# Fitting a minibinder to a hydrogenase chaperone

The surface this binder covers is a largely nonpolar helical face, bordered by the target's N-terminus and a long C-terminal loop. The target is a HypC/HybG/HupF family hydrogenase formation chaperone from Pseudomonadota. An 88-residue minibinder meets it with two helices and the loop between them.

Target sequence: MCVATPVQVVESQEVMSLCRGRNGDESVNMLLIGQQPVGTWVLSFLGWAREVIDEQRAKEIDLALDGLQQIMDGADAIDVAYHFPGLGQTAVEVGP

Starting binder: DRRRLRKAKGKMANEEQLERFLRFFKVIIEALKEGNADKERAETILSIFEEQGEFFFPDDDDENDDLRDEFYELVDEFEDALEEKFEN

Co-folded model of the target and the binder:
């Protein structure tokens, strides 16, 4: 998948901060939004931090991305209510 | 050259995966219509699907024109559902 993902700053630096997210640790260029303190969640796309998000938003995005990844990996159904809280649906089949 | 790289990556997402993506997007649109998500959460969900779909269906790739048309119809449907749910 090629989408922005939430990552948390674990070592803050002016340009390349070390961040941790669903794909492991990565160096993230902070120049678009400025340096952020340790513990800050940001959306990272292609190695660039695009915006600051709060922790609740980061968790919501990660759940959605986990669901999307499972579908792309061949899952016939996912639990929509779990991966997309507030949409309120049980698992819906996506297969043929 | 970026176009060539994007096109090569787009071809590695085979037609079956593209069709699965669109079917899932349809499921999520229906779940939005039936659920209680607030506007901000619904817009976040749209941006995830829109961003991934724009990667799968670049404007300069004509191999999947029918699926790309379907993707943008679904984006319009999602946006219409947002307006109906939160503007009326």
């Amino acid at each position: 998948m090629c989408v922005a993902t939430p990552v948390q700053v674990v070592e803050s630096q002016e340009v390349m901060s070390l961040c941790r997210g669903r794909n492991g640790d990565e160096s993230v260029n902070m120049l678009l939004i400025g340096q952020q303190p340790v513990g800050t969640w940001v959306l990272s796309f292609l190695g660039w931090a695009r915006e600051v998000i709060d922790e609740q938003r980061a968790k919501e995005i990660d759940l959605a991305l986990d669901g999307l990844q499972q579908i792309m990996d061949g899952a016939d159904a996912i639990d929509v209510a779990y991966h997309f809280p507030g949409l309120g649906q049980t698992a819906v089949e996506v297969g043929p | 050259d970026r176009r060539r790289l994007r096109k090569a990556k787009g071809k590695m997402a085979n037609e079956e995966q593209l069709e699965r993506f669109l079917r899932f997007f349809k499921v999520i649109i229906e779940a939005l219509k039936e659920g209680n998500a607030d506007k901000e959460r619904a817009e976040t969900i749209l941006s995830i699907f829109e961003e991934q779909g724009e990667f799968f269906f670049p404007d300069d790739d004509d191999e999947n024109d029918d699926l790309r048309d379907e993707f943008y119809e679904l984006v319009d449907e999602f946006e219409d559902a947002l307006e109906e749910k939160f503007e009326n």

Every structure and binding effect here is inferred by computation, not observed. Mutations always refer to the binder, and each design is built on and compared with the current lead, initially the starting binder.

## Helix 2 and the target's N-terminus

E34N+E51Q+Q52K ranks about level with the starting binder and is set aside. Q51 keeps the old contacts with target V3 and A4 but, being neutral, loses the salt bridge to target R50. K52 still lies against target V3 and L68 while letting go of M1 and C2, and N34 only brushes the target. The salt bridge appears dispensable.

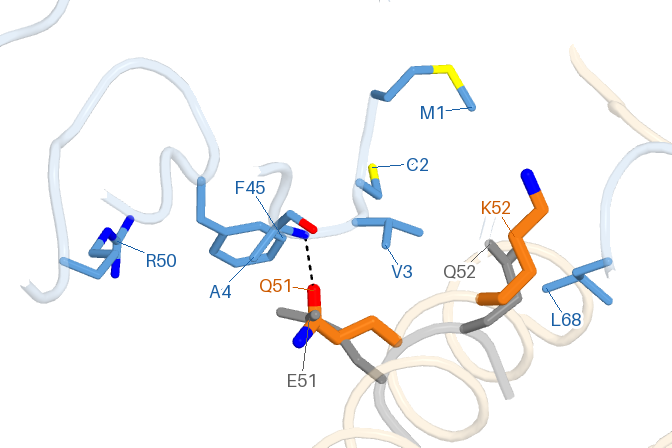
E51Q+Q52K beside target M1, V3, A4, R50 and L68, with old side chains gray, new ones orange and target residues blue. Throughout, dashed lines are the polar contacts of just the one model drawn; the text counts only contacts that most of the models share.

Q52Y+F55S+F56L ranks higher and becomes the current lead. Y52 gives up a hydrogen bond to the target's C2 backbone and rests against M1, L68 and M72, a greasy patch that suits an aromatic ring. L56 keeps the contact with target M72 and adds M1, while S55 stays against target C2. Better coverage of the methionines may explain the gain, though no single mutation can claim it.

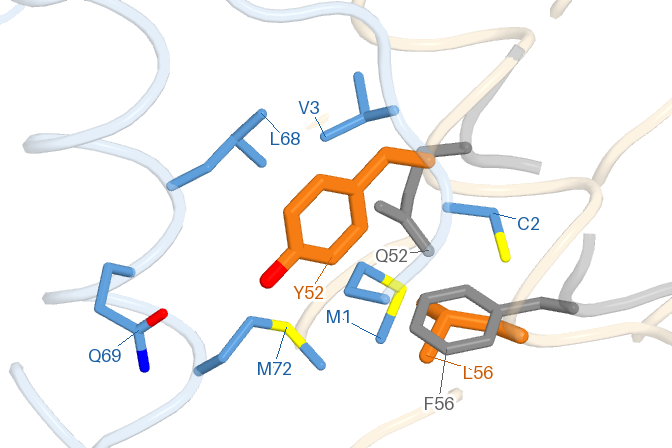
Q52Y+F56L with target M1, C2, V3, L68 and M72.

## The nonpolar center and the connecting loop

I28V+L56Y ranks far lower than the current lead. In helix 1, I28 touches both F84 and L87 of the target, whereas the shorter valine reaches only F84. Y56 holds on to target M72 but loses M1. Each change thins the nonpolar contact, so either could be responsible.

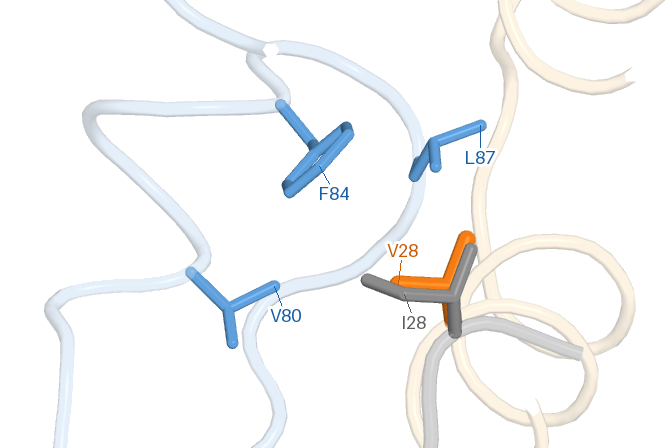
I28V next to target V80, F84 and L87.

With I48W+E51A, the ranking drops sharply. I48 sits against target I61, but the bulky tryptophan lies along A64, L65 and L68 instead, and binder T44 loses its hydrogen bond to target R57. A51 gives up target V3, A4 and R50. The large ring may disturb how helix 2 sits, although the alanine could contribute.

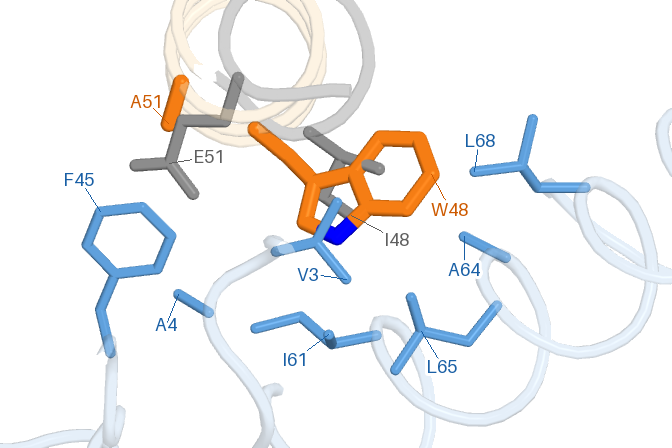
I48W+E51A among target V3, A4, I61, A64, L65 and L68.

A31I+E34P+F49M ranks lower. I31 trades target Q89 for the nonpolar V80 and L87, which looks like a sensible match. However, M49 keeps only target L68, where phenylalanine also reached F84, and proline at 34 removes a backbone hydrogen-bond donor from helix 1. Either could outweigh the new contacts.

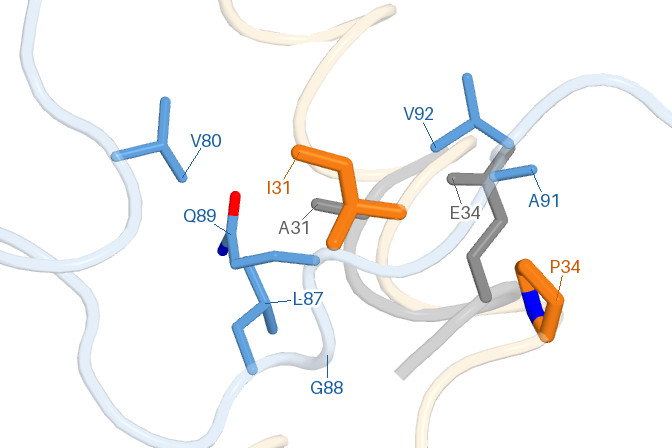
A31I+E34P near target V80, L87, Q89 and A91.

G35A+L56T comes out much lower. A35, in the connecting loop, gains contact with target L87, but its neighbors N36 and A37 lose their backbone hydrogen bonds to target G88 and L87. The short, polar T56 no longer holds target M1 or M72. The cost may lie in that lost cover or in restricting a flexible glycine.

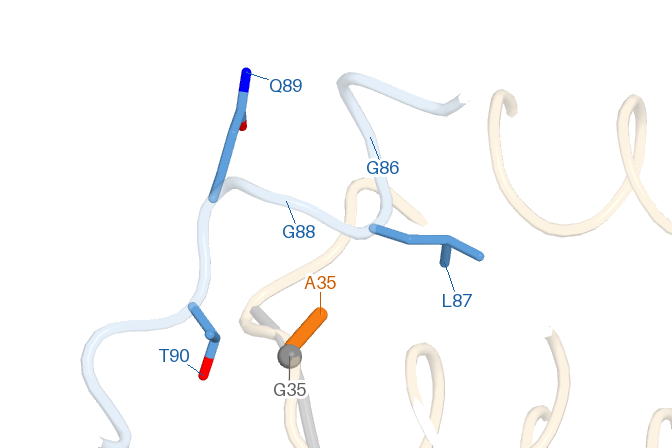
G35A alongside the target loop from G86 to T90.

## The edges of the patch and the residues between

R20V+N36S+Y52M leaves the ranking essentially unchanged, and the lead stays. V20, in helix 1, loses arginine's hydrogen bond to the target's A75 backbone and rests on I71 and M72. S36 loses the backbone bond to target G88, and M52 moves to target L65. The whole binder shifts, so this tolerance may reflect a different fit.

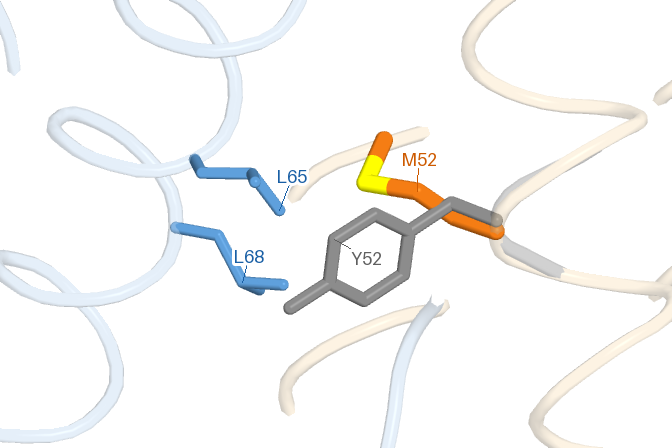
Y52M with target L65 and L68, the old binder laid onto the new pose.

A37P+E40S+Y52Q also ranks alongside the current lead and is not kept. P37 loses a backbone hydrogen bond to target L87 but nestles against G86 and L87. S40 makes a new hydrogen bond to target R57. Q52 keeps target M1 and L68 without M72, which suggests that the tyrosine is not essential, at least with these partners.

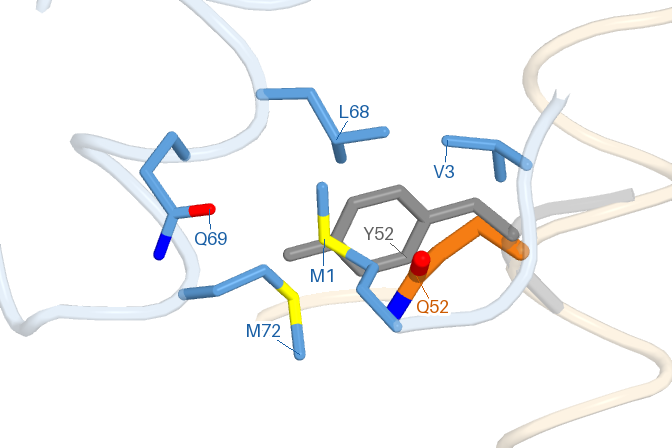
Y52Q facing target M1, V3, L68 and M72.

R20L+T44Q+E51K ranks far lower. The complex cannot be modelled reliably, so there are no new contacts to interpret. In the lead, these positions hydrogen-bond to target A75, R57 and A4, respectively. Lysine at 51 might also be repelled by target R50, but that is conjecture.

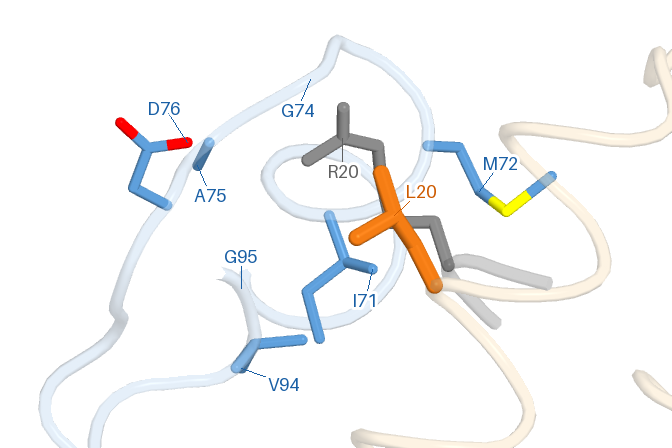
R20L in relation to target I71, G74, A75 and D76.

For R20K+I28L+Y52L, the ranking falls steeply, and the binder's placement is again too uncertain to read. The original residues cover target I71 and G74, F84 and L87, and M1, L68 and M72, respectively. Even chemically modest swaps can add up to a large predicted loss, and contacts cannot identify the cause here.

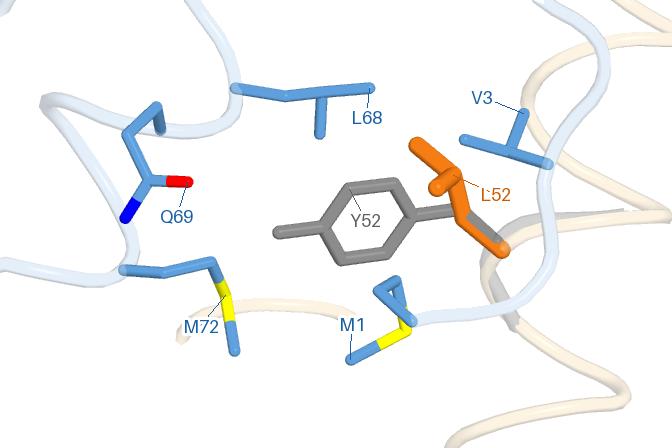
Y52L near target M1, L68 and M72, with the variant laid onto the earlier design's pose.

R20K+E34R+F49M ranks below the current lead. K20 keeps the contact with target I71 and the bond to A75, and adds a salt bridge to D76. R34, like the glutamate, only grazes target Q89. M49 once more loses target F84, and this recurring loss suggests that the phenylalanine ring matters.

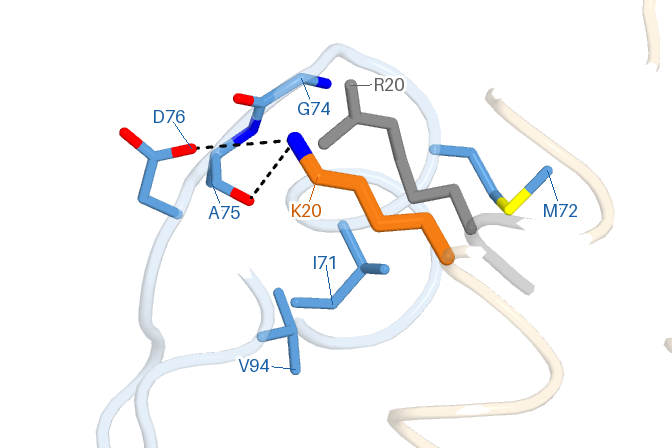
R20K beside target I71, G74, A75, D76 and V94.

L32N+I48A ranks much lower. N32 still meets target L87, but now offers a polar amide to a hydrocarbon side chain. A48 loses target I61 and hardly reaches A64 and L68. Taken with the tryptophan design, this hints that position 48 needs a medium-sized side chain, though neither change is tested alone.

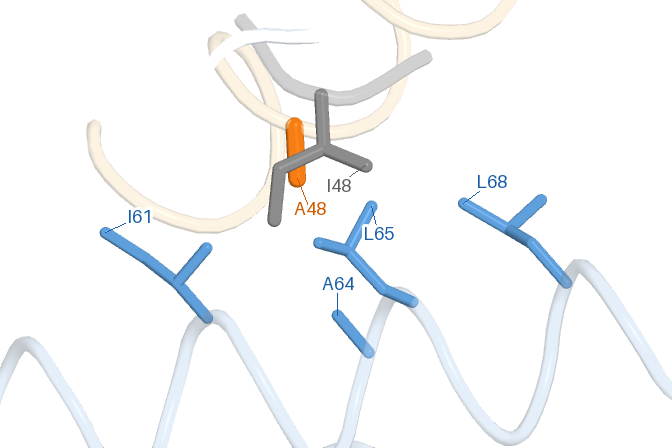
I48A opposite target I61, A64, L65 and L68.

R20K+I28R+T44I lands lower than the current lead. K20 again pairs with target D76, and I44 replaces the hydrogen bond to target R57 with nonpolar contact while keeping I61. R28 lies along target V80 and F84 and bonds to the L87 backbone. Placing a charge among these nonpolar residues may cost more than that bond returns.

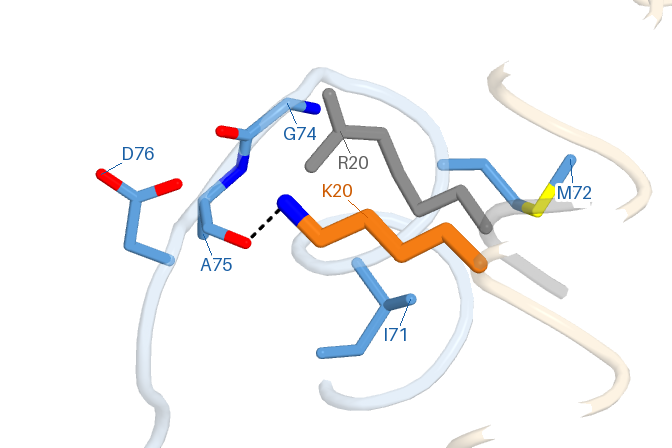
R20K with target I71, M72, G74, A75 and D76.

## Helix 2 and the charged rim

Q17K+E51T ranks higher and takes over as the current lead. In helix 1, K17 exchanges a hydrogen bond to the target's M72 backbone for nonpolar contact with that residue. T51 leaves target V3, A4 and R50 and settles against F45, a plausible partner for its methyl group. Binder A31 and N36 also gain backbone bonds to target G88 and G86 as other loop bonds go, so the credit cannot be pinned down.

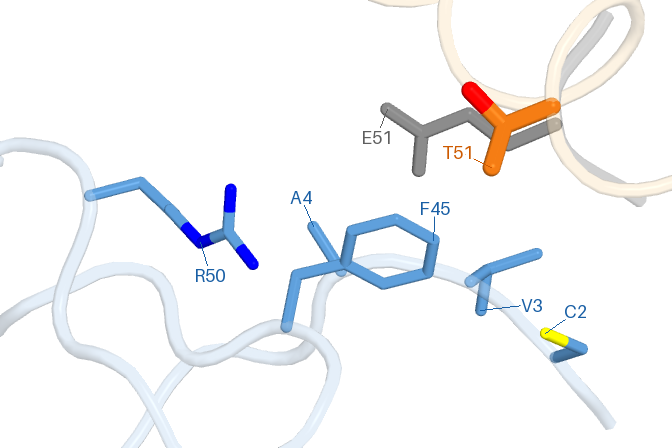
E51T among target V3, A4, F45 and R50.

I28L+R41T ranks far below this new lead. L28 touches target F84 and L87 just as isoleucine does, so its contacts show no obvious defect. R41 forms a salt bridge with target E60 and a hydrogen bond to the P85 backbone, and the short threonine loses both. That is the more visible change, but the pairing leaves the cause open.

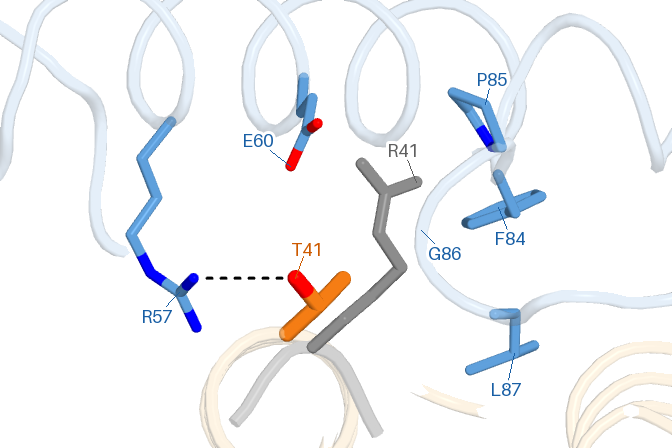
R41T near target R57, E60, F84 and P85.

A large fall in rank follows L32D+F49T. D32 presses a negative charge against target L87, which the leucine only skims in this lead. T49 loses target L68 and scarcely reaches F84. Both mutations put polar groups against nonpolar surface, a likely reason for the drop.

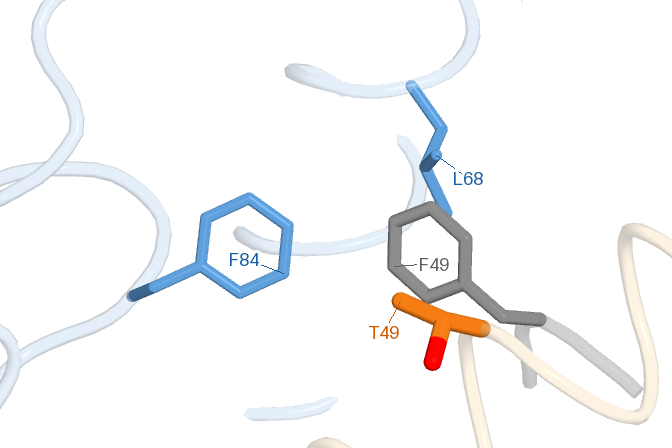
F49T with target L68 and F84.

D38L+T44I ranks about even with the current lead and is not carried forward. L38, in the loop, makes only a glancing contact with target G86, where the aspartate had no steady partner. I44 rests against target R57 and I61 without threonine's hydrogen bond, so that bond seems replaceable.

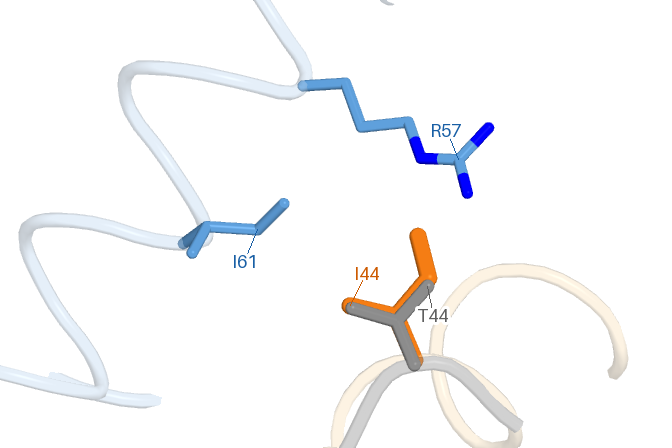
T44I against target R57 and I61.

D38L+T44I+S47L ranks far lower than the current lead. L38 and I44 make the same contacts as before, and the comparison with the previous design isolates S47L as the damaging addition. S47 has no steady target contact, while leucine reaches target A4 and L43. Binder R20 also loses its bond to target A75, so the added bulk may nudge the binder out of position.

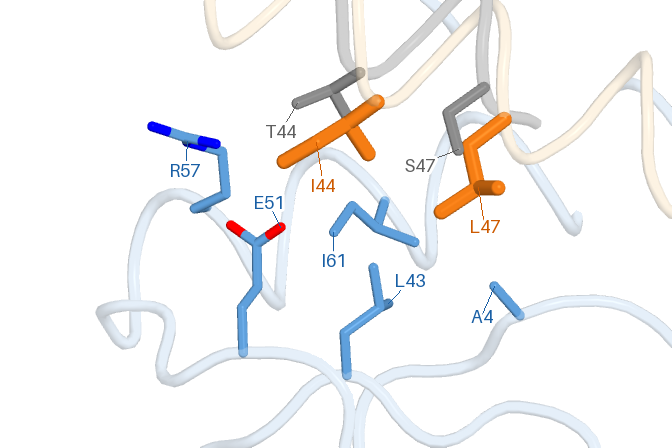
T44I+S47L with target A4, L43, R57 and I61.

A13E+A37P+R41T makes no real difference to the ranking, and the lead stands. Position 13 stays clear of the target. P37 loses its backbone bond to target G86 but touches both G86 and L87, and T41 now hydrogen-bonds to target E60 in place of the salt bridge. Threonine is therefore tolerated in this setting, which shifts suspicion in the earlier I28L+R41T design toward the leucine, unless the proline is compensating here.

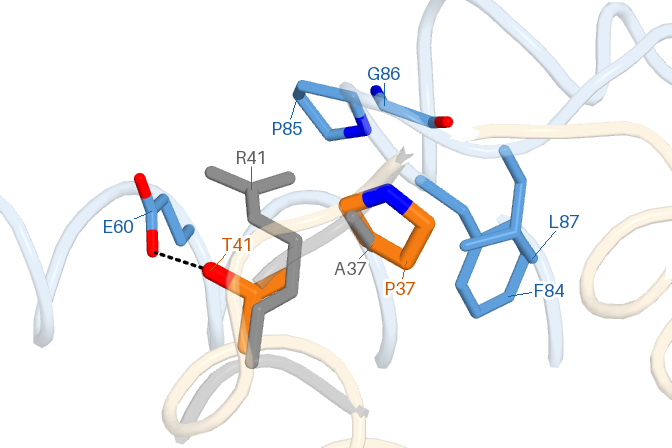
R41T+A37P beside target E60, P85, G86 and L87.

## The whole interface

The best design overall carries Q17K+E51T+Q52Y+F55S+F56L. It ranks far higher than the starting binder, and its interface is predicted with confidence.

Final binder: DRRRLRKAKGKMANEEKLERFLRFFKVIIEALKEGNADKERAETILSIFETYGESLFPDDDDENDDLRDEFYELVDEFEDALEEKFEN

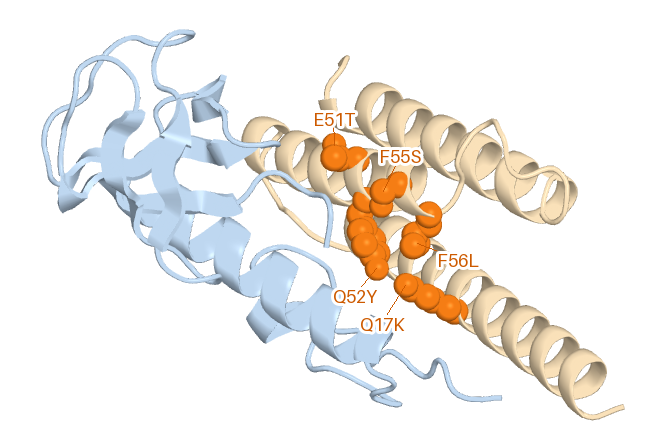
The final complex, with the target pale blue, the binder pale orange and side chains that differ from the start as orange spheres.

The predictions favor a nonpolar center. Binder F21, F24, I28, I45 and F49 together cover target L68, I71, M72, I78, F84 and L87, with binder I48 on the neighboring helical surface. F21, F24 and I45 are never varied, so their role rests on contacts alone. Every design that replaces I28, L32, I48 or F49 ranks lower, always alongside other mutations. The safest reading is to keep branched aliphatic side chains at 28, 32 and 48, and an aromatic ring at 49.

Near the target's N-terminus, the favored combination is T51 against target F45, Y52 across target M1, V3, L68 and M72, a small S55 and leucine at 56, although position 52 accepts some alternatives. K17 meets target M72 from helix 1. Around the rim, binder R20 bonds to the target backbone, R41 pairs with target E60 and T44 with target R57, yet each can be replaced in some setting without a clear predicted loss.

The models argue against polar or charged groups in the nonpolar center, a much larger or smaller residue at 48 and, most directly, leucine in place of the small serine at 47. For this target, a close fit appears to count for more in predicted binding than added contacts or salt bridges.